User: The target is an HTH arsR-type domain-containing protein: MRIRRDKGVSEELQGLNTELIATVSDALAHPVRLALFRYIMHCNKEMQPVCTKDLVQVFDYAQATISQHMKRLVRSGLVEVRRVEKFSYFYANLGVLARYIDATRKFSVL

The starting design is a 77-residue minibinder: GSSSSAGRFLLEELKQMLSSMEKFIKENGSKKTYDRLMRRLDNLKDGLDEYSKFFGDVDDLFERWDSLIKKVEKLKQ

Computed backbone of the complex, before any changes:
Amino acid sequence: MRIRRDKGVSEELQGLNTELIATVSDALAHPVRLALFRYIMHCNKEMQPVCTKDLVQVFDYAQATISQHMKRLVRSGLVEVRRVEKFSYFYANLGVLARYIDATRKFSVL
Amino acid sequence: GSSSSAGRFLLEELKQMLSSMEKFIKENGSKKTYDRLMRRLDNLKDGLDEYSKFFGDVDDLFERWDSLIKKVEKLKQ
């Protein structure tokens, strides 16, 4: 990385939560992943369990495609996976979302 | 502040999730739904905690959350 590594620059980058912004922004930088995340939030609000099979039925994409998108959302922290009996269910991580929104807001005031 | 539109979106989502949980617990709260309800309440609490740090008071939402956690805890007993 060509960014200066002195204390001042590092502290400023940490203050912006650069890692969080980059990771979550990358996860949402695809129309399908944004739609999947919104649908998961909707299901969570309605107390409807949602797993990969449910998403495949709703979005009419191959299961491998949905799985790859979901891996990116989960890796970012925006989506948590919880195992209940034999199924794995998806939940939007509202804490991460709140931190992301706050971090991007502060980014504009540098 | 002036970034309140993004914060207002998240606040509305938190309010809707609380309302949905209040209805669901009243209509479907049971020992069988206990684990799912606790997980959703924990996630909602994280959202409320982070929101209040960054965007402002949600004391009324915390009070509603506290009421719900008490109801759900009784389902285990």

Where does it sit?

Advisor: Its two contacting helices cover target M41, K45 and M47, strand residues R82 and Y91, and a helical stretch from L94 to R105. All structures and outcomes here are computed predictions, untested by experiment. Each binder mutant is compared with the parent, the best design so far.

User: Would you expect F55->K to help the binder engage the target?

Advisor: Yes, it is predicted to help, and this mutant becomes the parent. The loop phenylalanine lies against target I101, D102 and R105, whereas lysine finds no lasting partner, and binder F54 loses target R99. These lost contacts don't explain the gain.

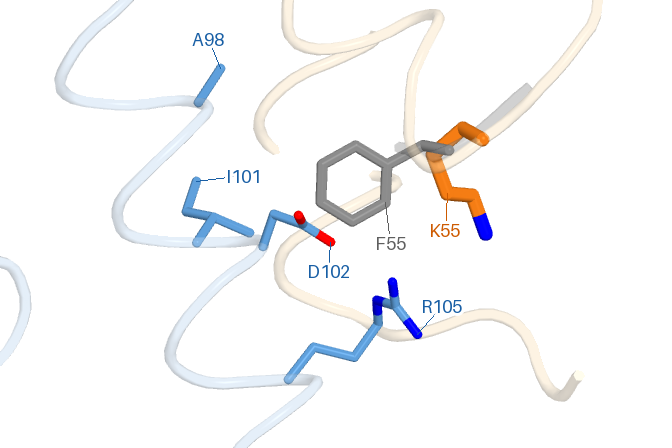
F55->K, with the old side chain gray, the new one orange, and target I101, D102 and R105 blue. Only one of the repeated predictions is pictured each time, with dashes for its possible hydrogen bonds; the description keeps to bonds found in a majority of the models.

User: Does F54->R make it a weaker binder?

Advisor: Yes, far weaker in the prediction. F54, on binder helix 2, rests on target A98 and D102. With arginine, the binder has no reliable placement, suggesting that an opposite charge near D102 cannot replace the ring's packing.

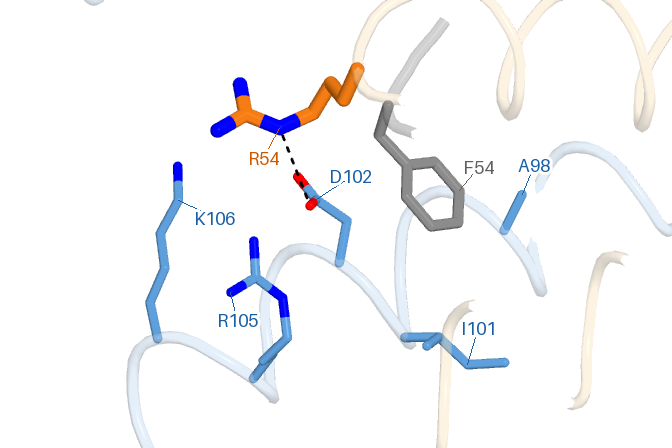
F54->R beside target A98, D102 and R105.

User: If Y51->F were the only difference from the parent, would binding stay the same?

Advisor: No, predicted binding falls sharply. Y51 in binder helix 2 only grazes target A98, yet removing its hydroxyl leaves the docking uncertain. So slight a contact doesn't account for this.

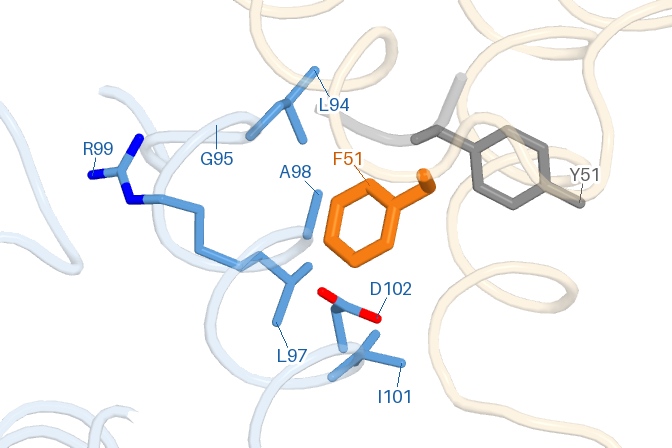
Y51->F laid onto the parent's pose, near target L94, A98 and I101.

User: Should D46->S help engagement?

Advisor: No, it is expected to hinder it greatly. D46 in binder helix 2 just brushes target G95, and the serine mutant has no dependable pose. Serine may support the helix less well, though the contacts offer no clear cause.

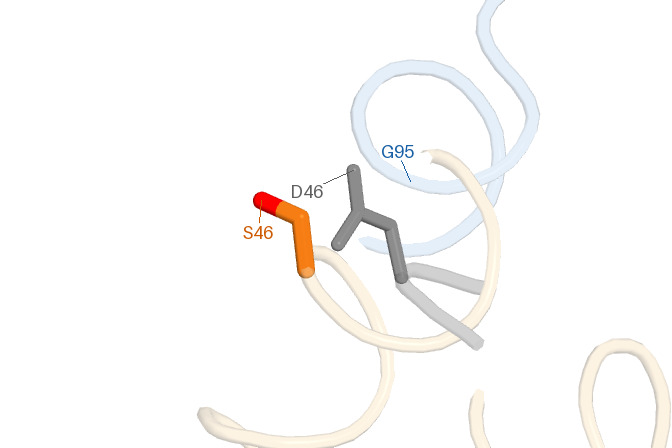
D46->S beside target G95.

User: I was wondering whether R36->L weakens binding.

Advisor: It is predicted to be about equivalent, so the parent stays. On binder helix 2, arginine skims target M47, P49 and Y91, while leucine settles against Y91. The positive charge appears dispensable here.

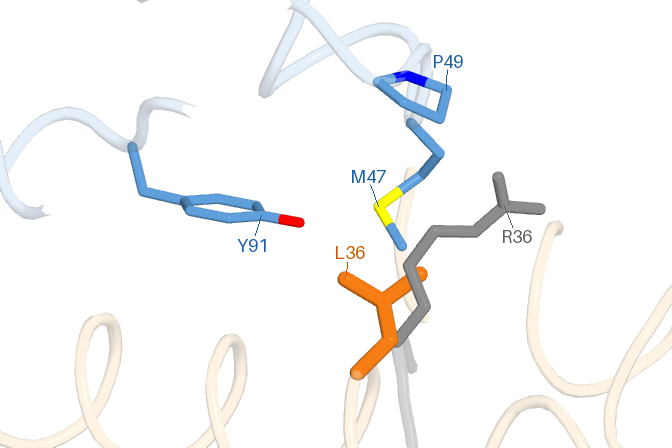
R36->L among target M47, P49 and Y91.

User: With Q16->E/R36->F, would binding remain the same?

Advisor: No, modelled binding rises greatly, making this the new parent. On binder helix 1, glutamate turns a glancing contact with target K45 into packing and a salt bridge. Binder F36 lies against target M47 and Y91, which arginine hardly reaches, while binder M17 loses target N44. Charge pairing and aromatic packing both plausibly help, but neither mutation is tested alone.

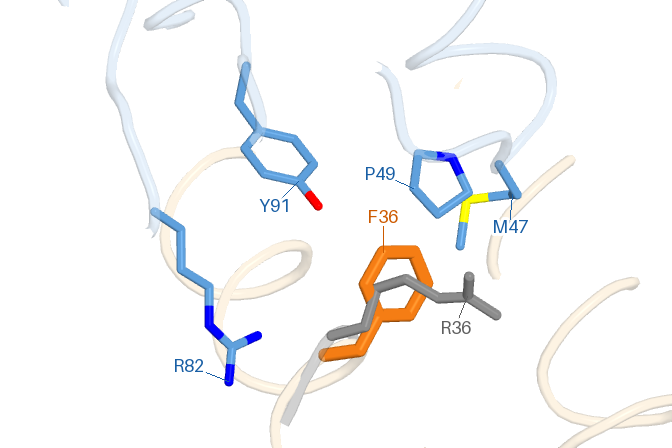
R36->F among target M47, P49, R82 and Y91.

User: Would you expect G47->W to help?

Advisor: No, it is predicted to hinder engagement severely. Glycine in binder helix 2 lightly touches target L94, G95 and A98. Tryptophan yields no convincing complex, probably because there is too little room between the helices.

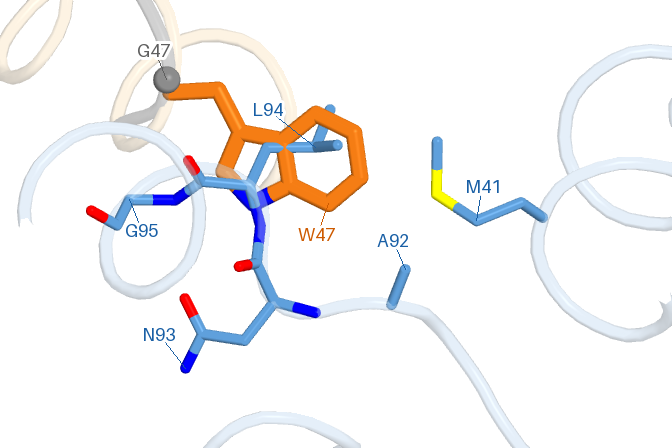
G47->W laid onto the parent's pose, near target M41, L94 and G95.

User: Is the binder weaker with S20->T?

Advisor: Yes, much weaker, as modelled. Serine in binder helix 1 hydrogen-bonds to the backbone of target K45. Threonine keeps that bond and adds contact with target K45, E46 and M47, while binder M17 regains target N44. Its extra methyl may crowd a snug spot.

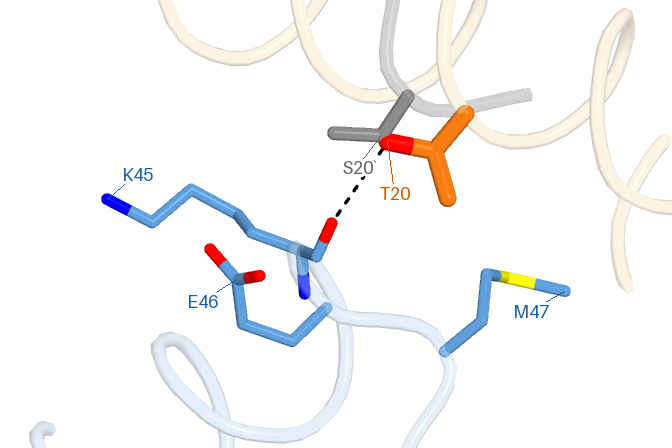
S20->T beside target K45, E46 and M47.

User: Would N43->Q/E50->L leave binding unchanged?

Advisor: No, computed binding drops steeply. Both mutations lie in binder helix 2. N43 hydrogen-bonds to the backbone of target A92 and L94; glutamine instead bonds to target E80, touches N93 and makes a backbone bond with G95. Binder L50 keeps glutamate's contacts with target A98 and R99 but loses G95. Binder M21 and F36 also leave target M47. This pair alone cannot show which mutation is responsible.

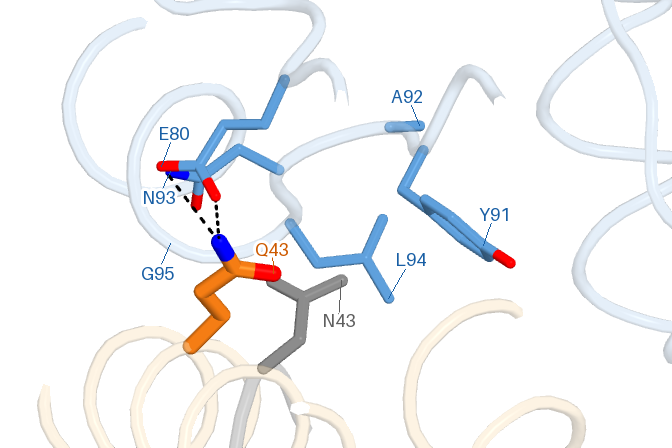
N43->Q among target E80, A92, N93, L94 and G95.

User: Might S20->V improve engagement?

Advisor: No, a large loss is predicted, with no trustworthy pose. Valine lacks the hydroxyl that bonds to the backbone of target K45. Since threonine also fares badly, this position seems to need a small, unbranched hydrogen-bond donor.

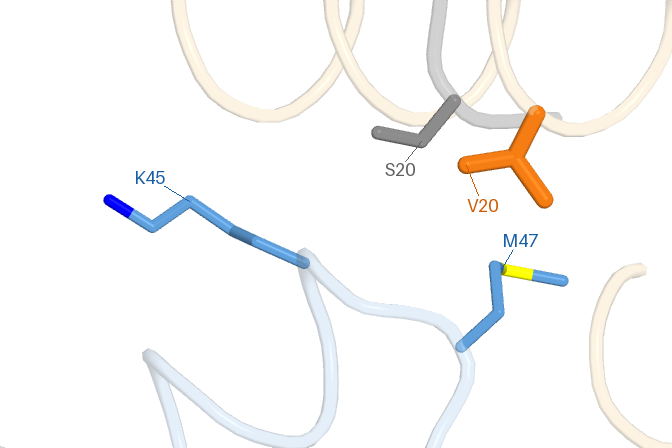
S20->V laid onto the parent's pose, near target K45 and M47.

User: Does N43->Q alone make a weaker binder?

Advisor: Yes, a far weaker one is predicted. Glutamine leans on target Y91 and gives up the backbone bonds to A92 and L94. In both mutants carrying it, the extra methylene probably puts the amide out of register with that backbone.

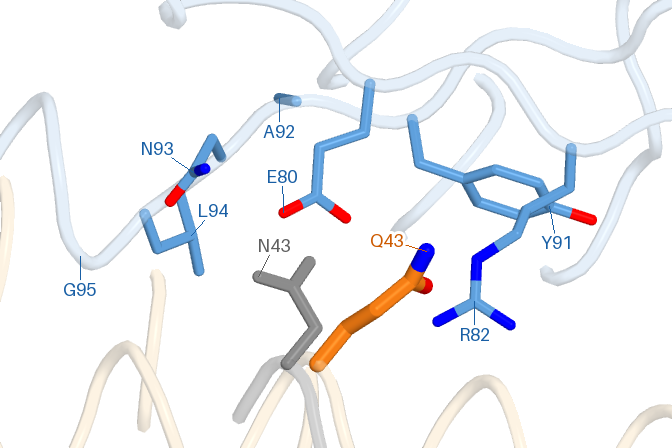
N43->Q near target Y91, A92 and L94.

User: If F54->Y were the only change, would binding hold steady?

Advisor: No, it is expected to decrease greatly. Either ring contacts target D102 and R105, while binder M17 trades target L94 for N44. The contacts leave the hydroxyl's cost unexplained.

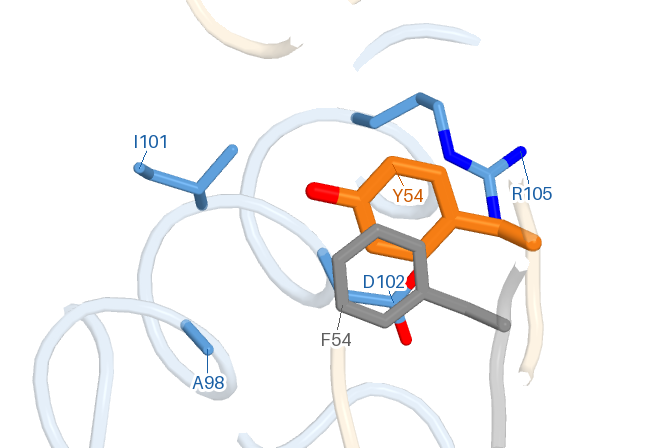
F54->Y beside target D102 and R105.

User: Would you expect R40->S to aid engagement?

Advisor: Yes, it is predicted to help, and this mutant becomes the parent. Arginine in binder helix 2 touches target N44 and Y91 and bonds to the N44 backbone. Serine nestles against target M47 and Y91, hydrogen-bonding to Y91 through both backbone and side chain. The binder shifts: its A6 and F9 gain contacts along target L97, I101 and D102, while its L10, E13 and M17 lose target I101, M41 and L94, respectively. The shorter side chain may permit a closer fit at Y91.

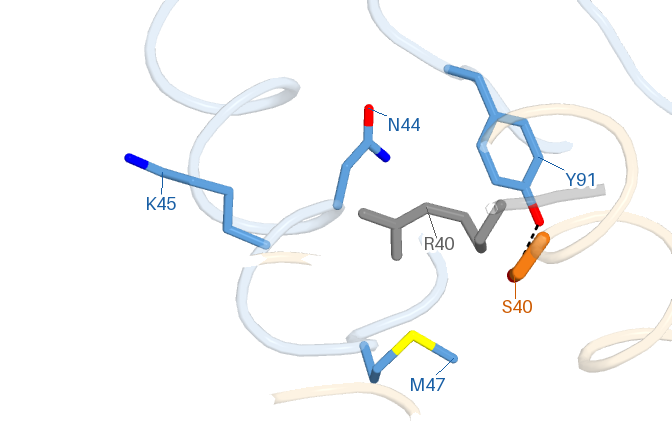
R40->S among target N44, M47 and Y91.

User: Does K55->F weaken this parent?

Advisor: Yes, predicted binding is far weaker. Lysine has no stable target contact, whereas the restored phenylalanine meets target A98, I101 and D102. Binder F54 loses target A98, so the neighbouring rings may compete for one surface.

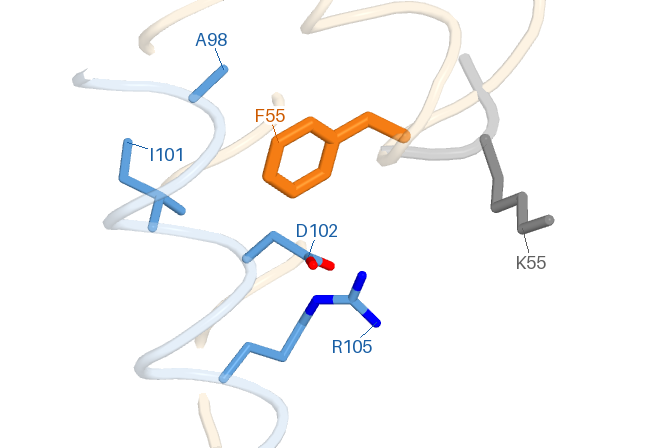
K55->F near target A98, I101 and D102, with the parent laid onto the new pose.

User: With only R39->H changed, would binding stay the same?

Advisor: No, it decreases in the prediction. Arginine in binder helix 2 lies along target R82 and V84. Histidine keeps R82, exchanges V84 for Y91 and bonds to the backbone of target R83. The binder's helix 1 contacts revert to those preceding R40->S, which may undo a favorable shift.

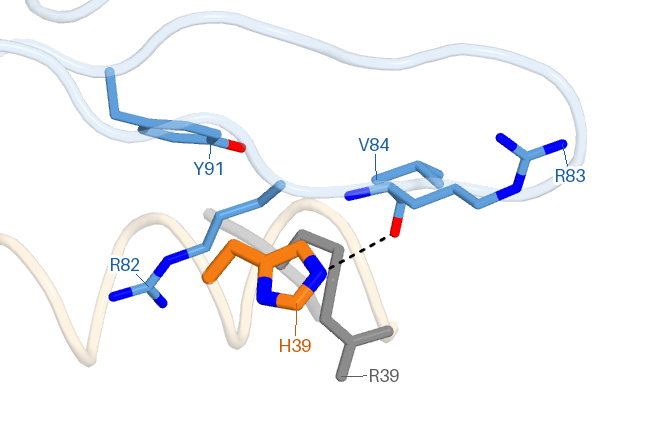
R39->H beside target R82, R83, V84 and Y91.

User: Would F54->R help the current parent engage?

Advisor: No, it is expected to hinder it greatly. Phenylalanine covers target A98, R99 and D102. Arginine forms a salt bridge with D102 and bonds to the A98 backbone, but binder A6 and F9 lose contacts along that target helix. The polar bonds apparently cannot repay the lost packing.

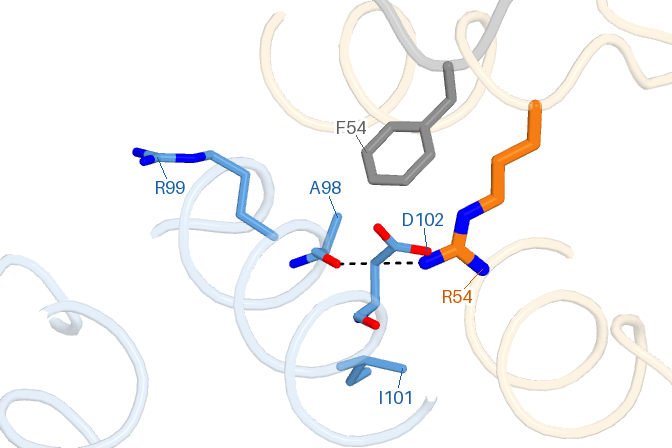
F54->R near target A98, R99 and D102.

User: Which design comes out best, and what does this target want?

Advisor: The best carries Q16->E/R36->F/R40->S/F55->K and is predicted to bind far better than the start: GSSSSAGRFLLEELKEMLSSMEKFIKENGSKKTYDFLMRSLDNLKDGLDEYSKFKGDVDDLFERWDSLIKKVEKLKQ

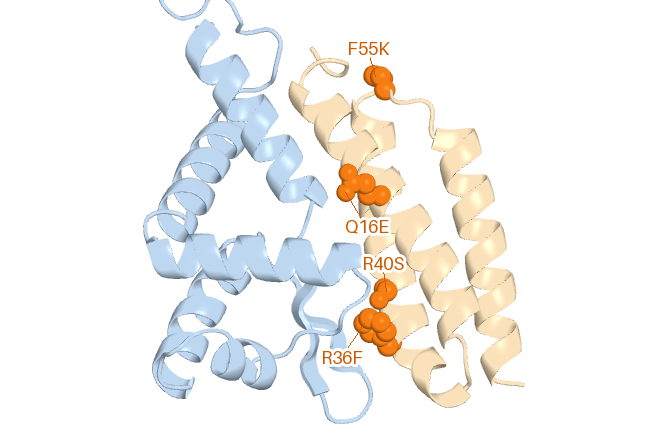
The final complex, with the target pale blue, the binder pale orange and side chains differing from the start as orange spheres.

The predictions favor a binder with acidic E13 and E16 around target K45, and nonpolar M21, F24 and F36 around target M47, although E16 and F36 are supported only as a pair. Binder A6, F9, L10 and F54 cover the target helix from L94 to D102, with phenylalanine preferred over tyrosine or arginine at 54. Binder D46 and E50 pair with target R82 and R99, respectively.

They also favor short polar side chains at binder S20, S40 and N43, and keeping binder R39 and Y51. On the binder, they argue against branching at 20, glutamine at 43, serine at 46, great bulk at 47 and phenylalanine at 55, even where such a mutation adds contacts.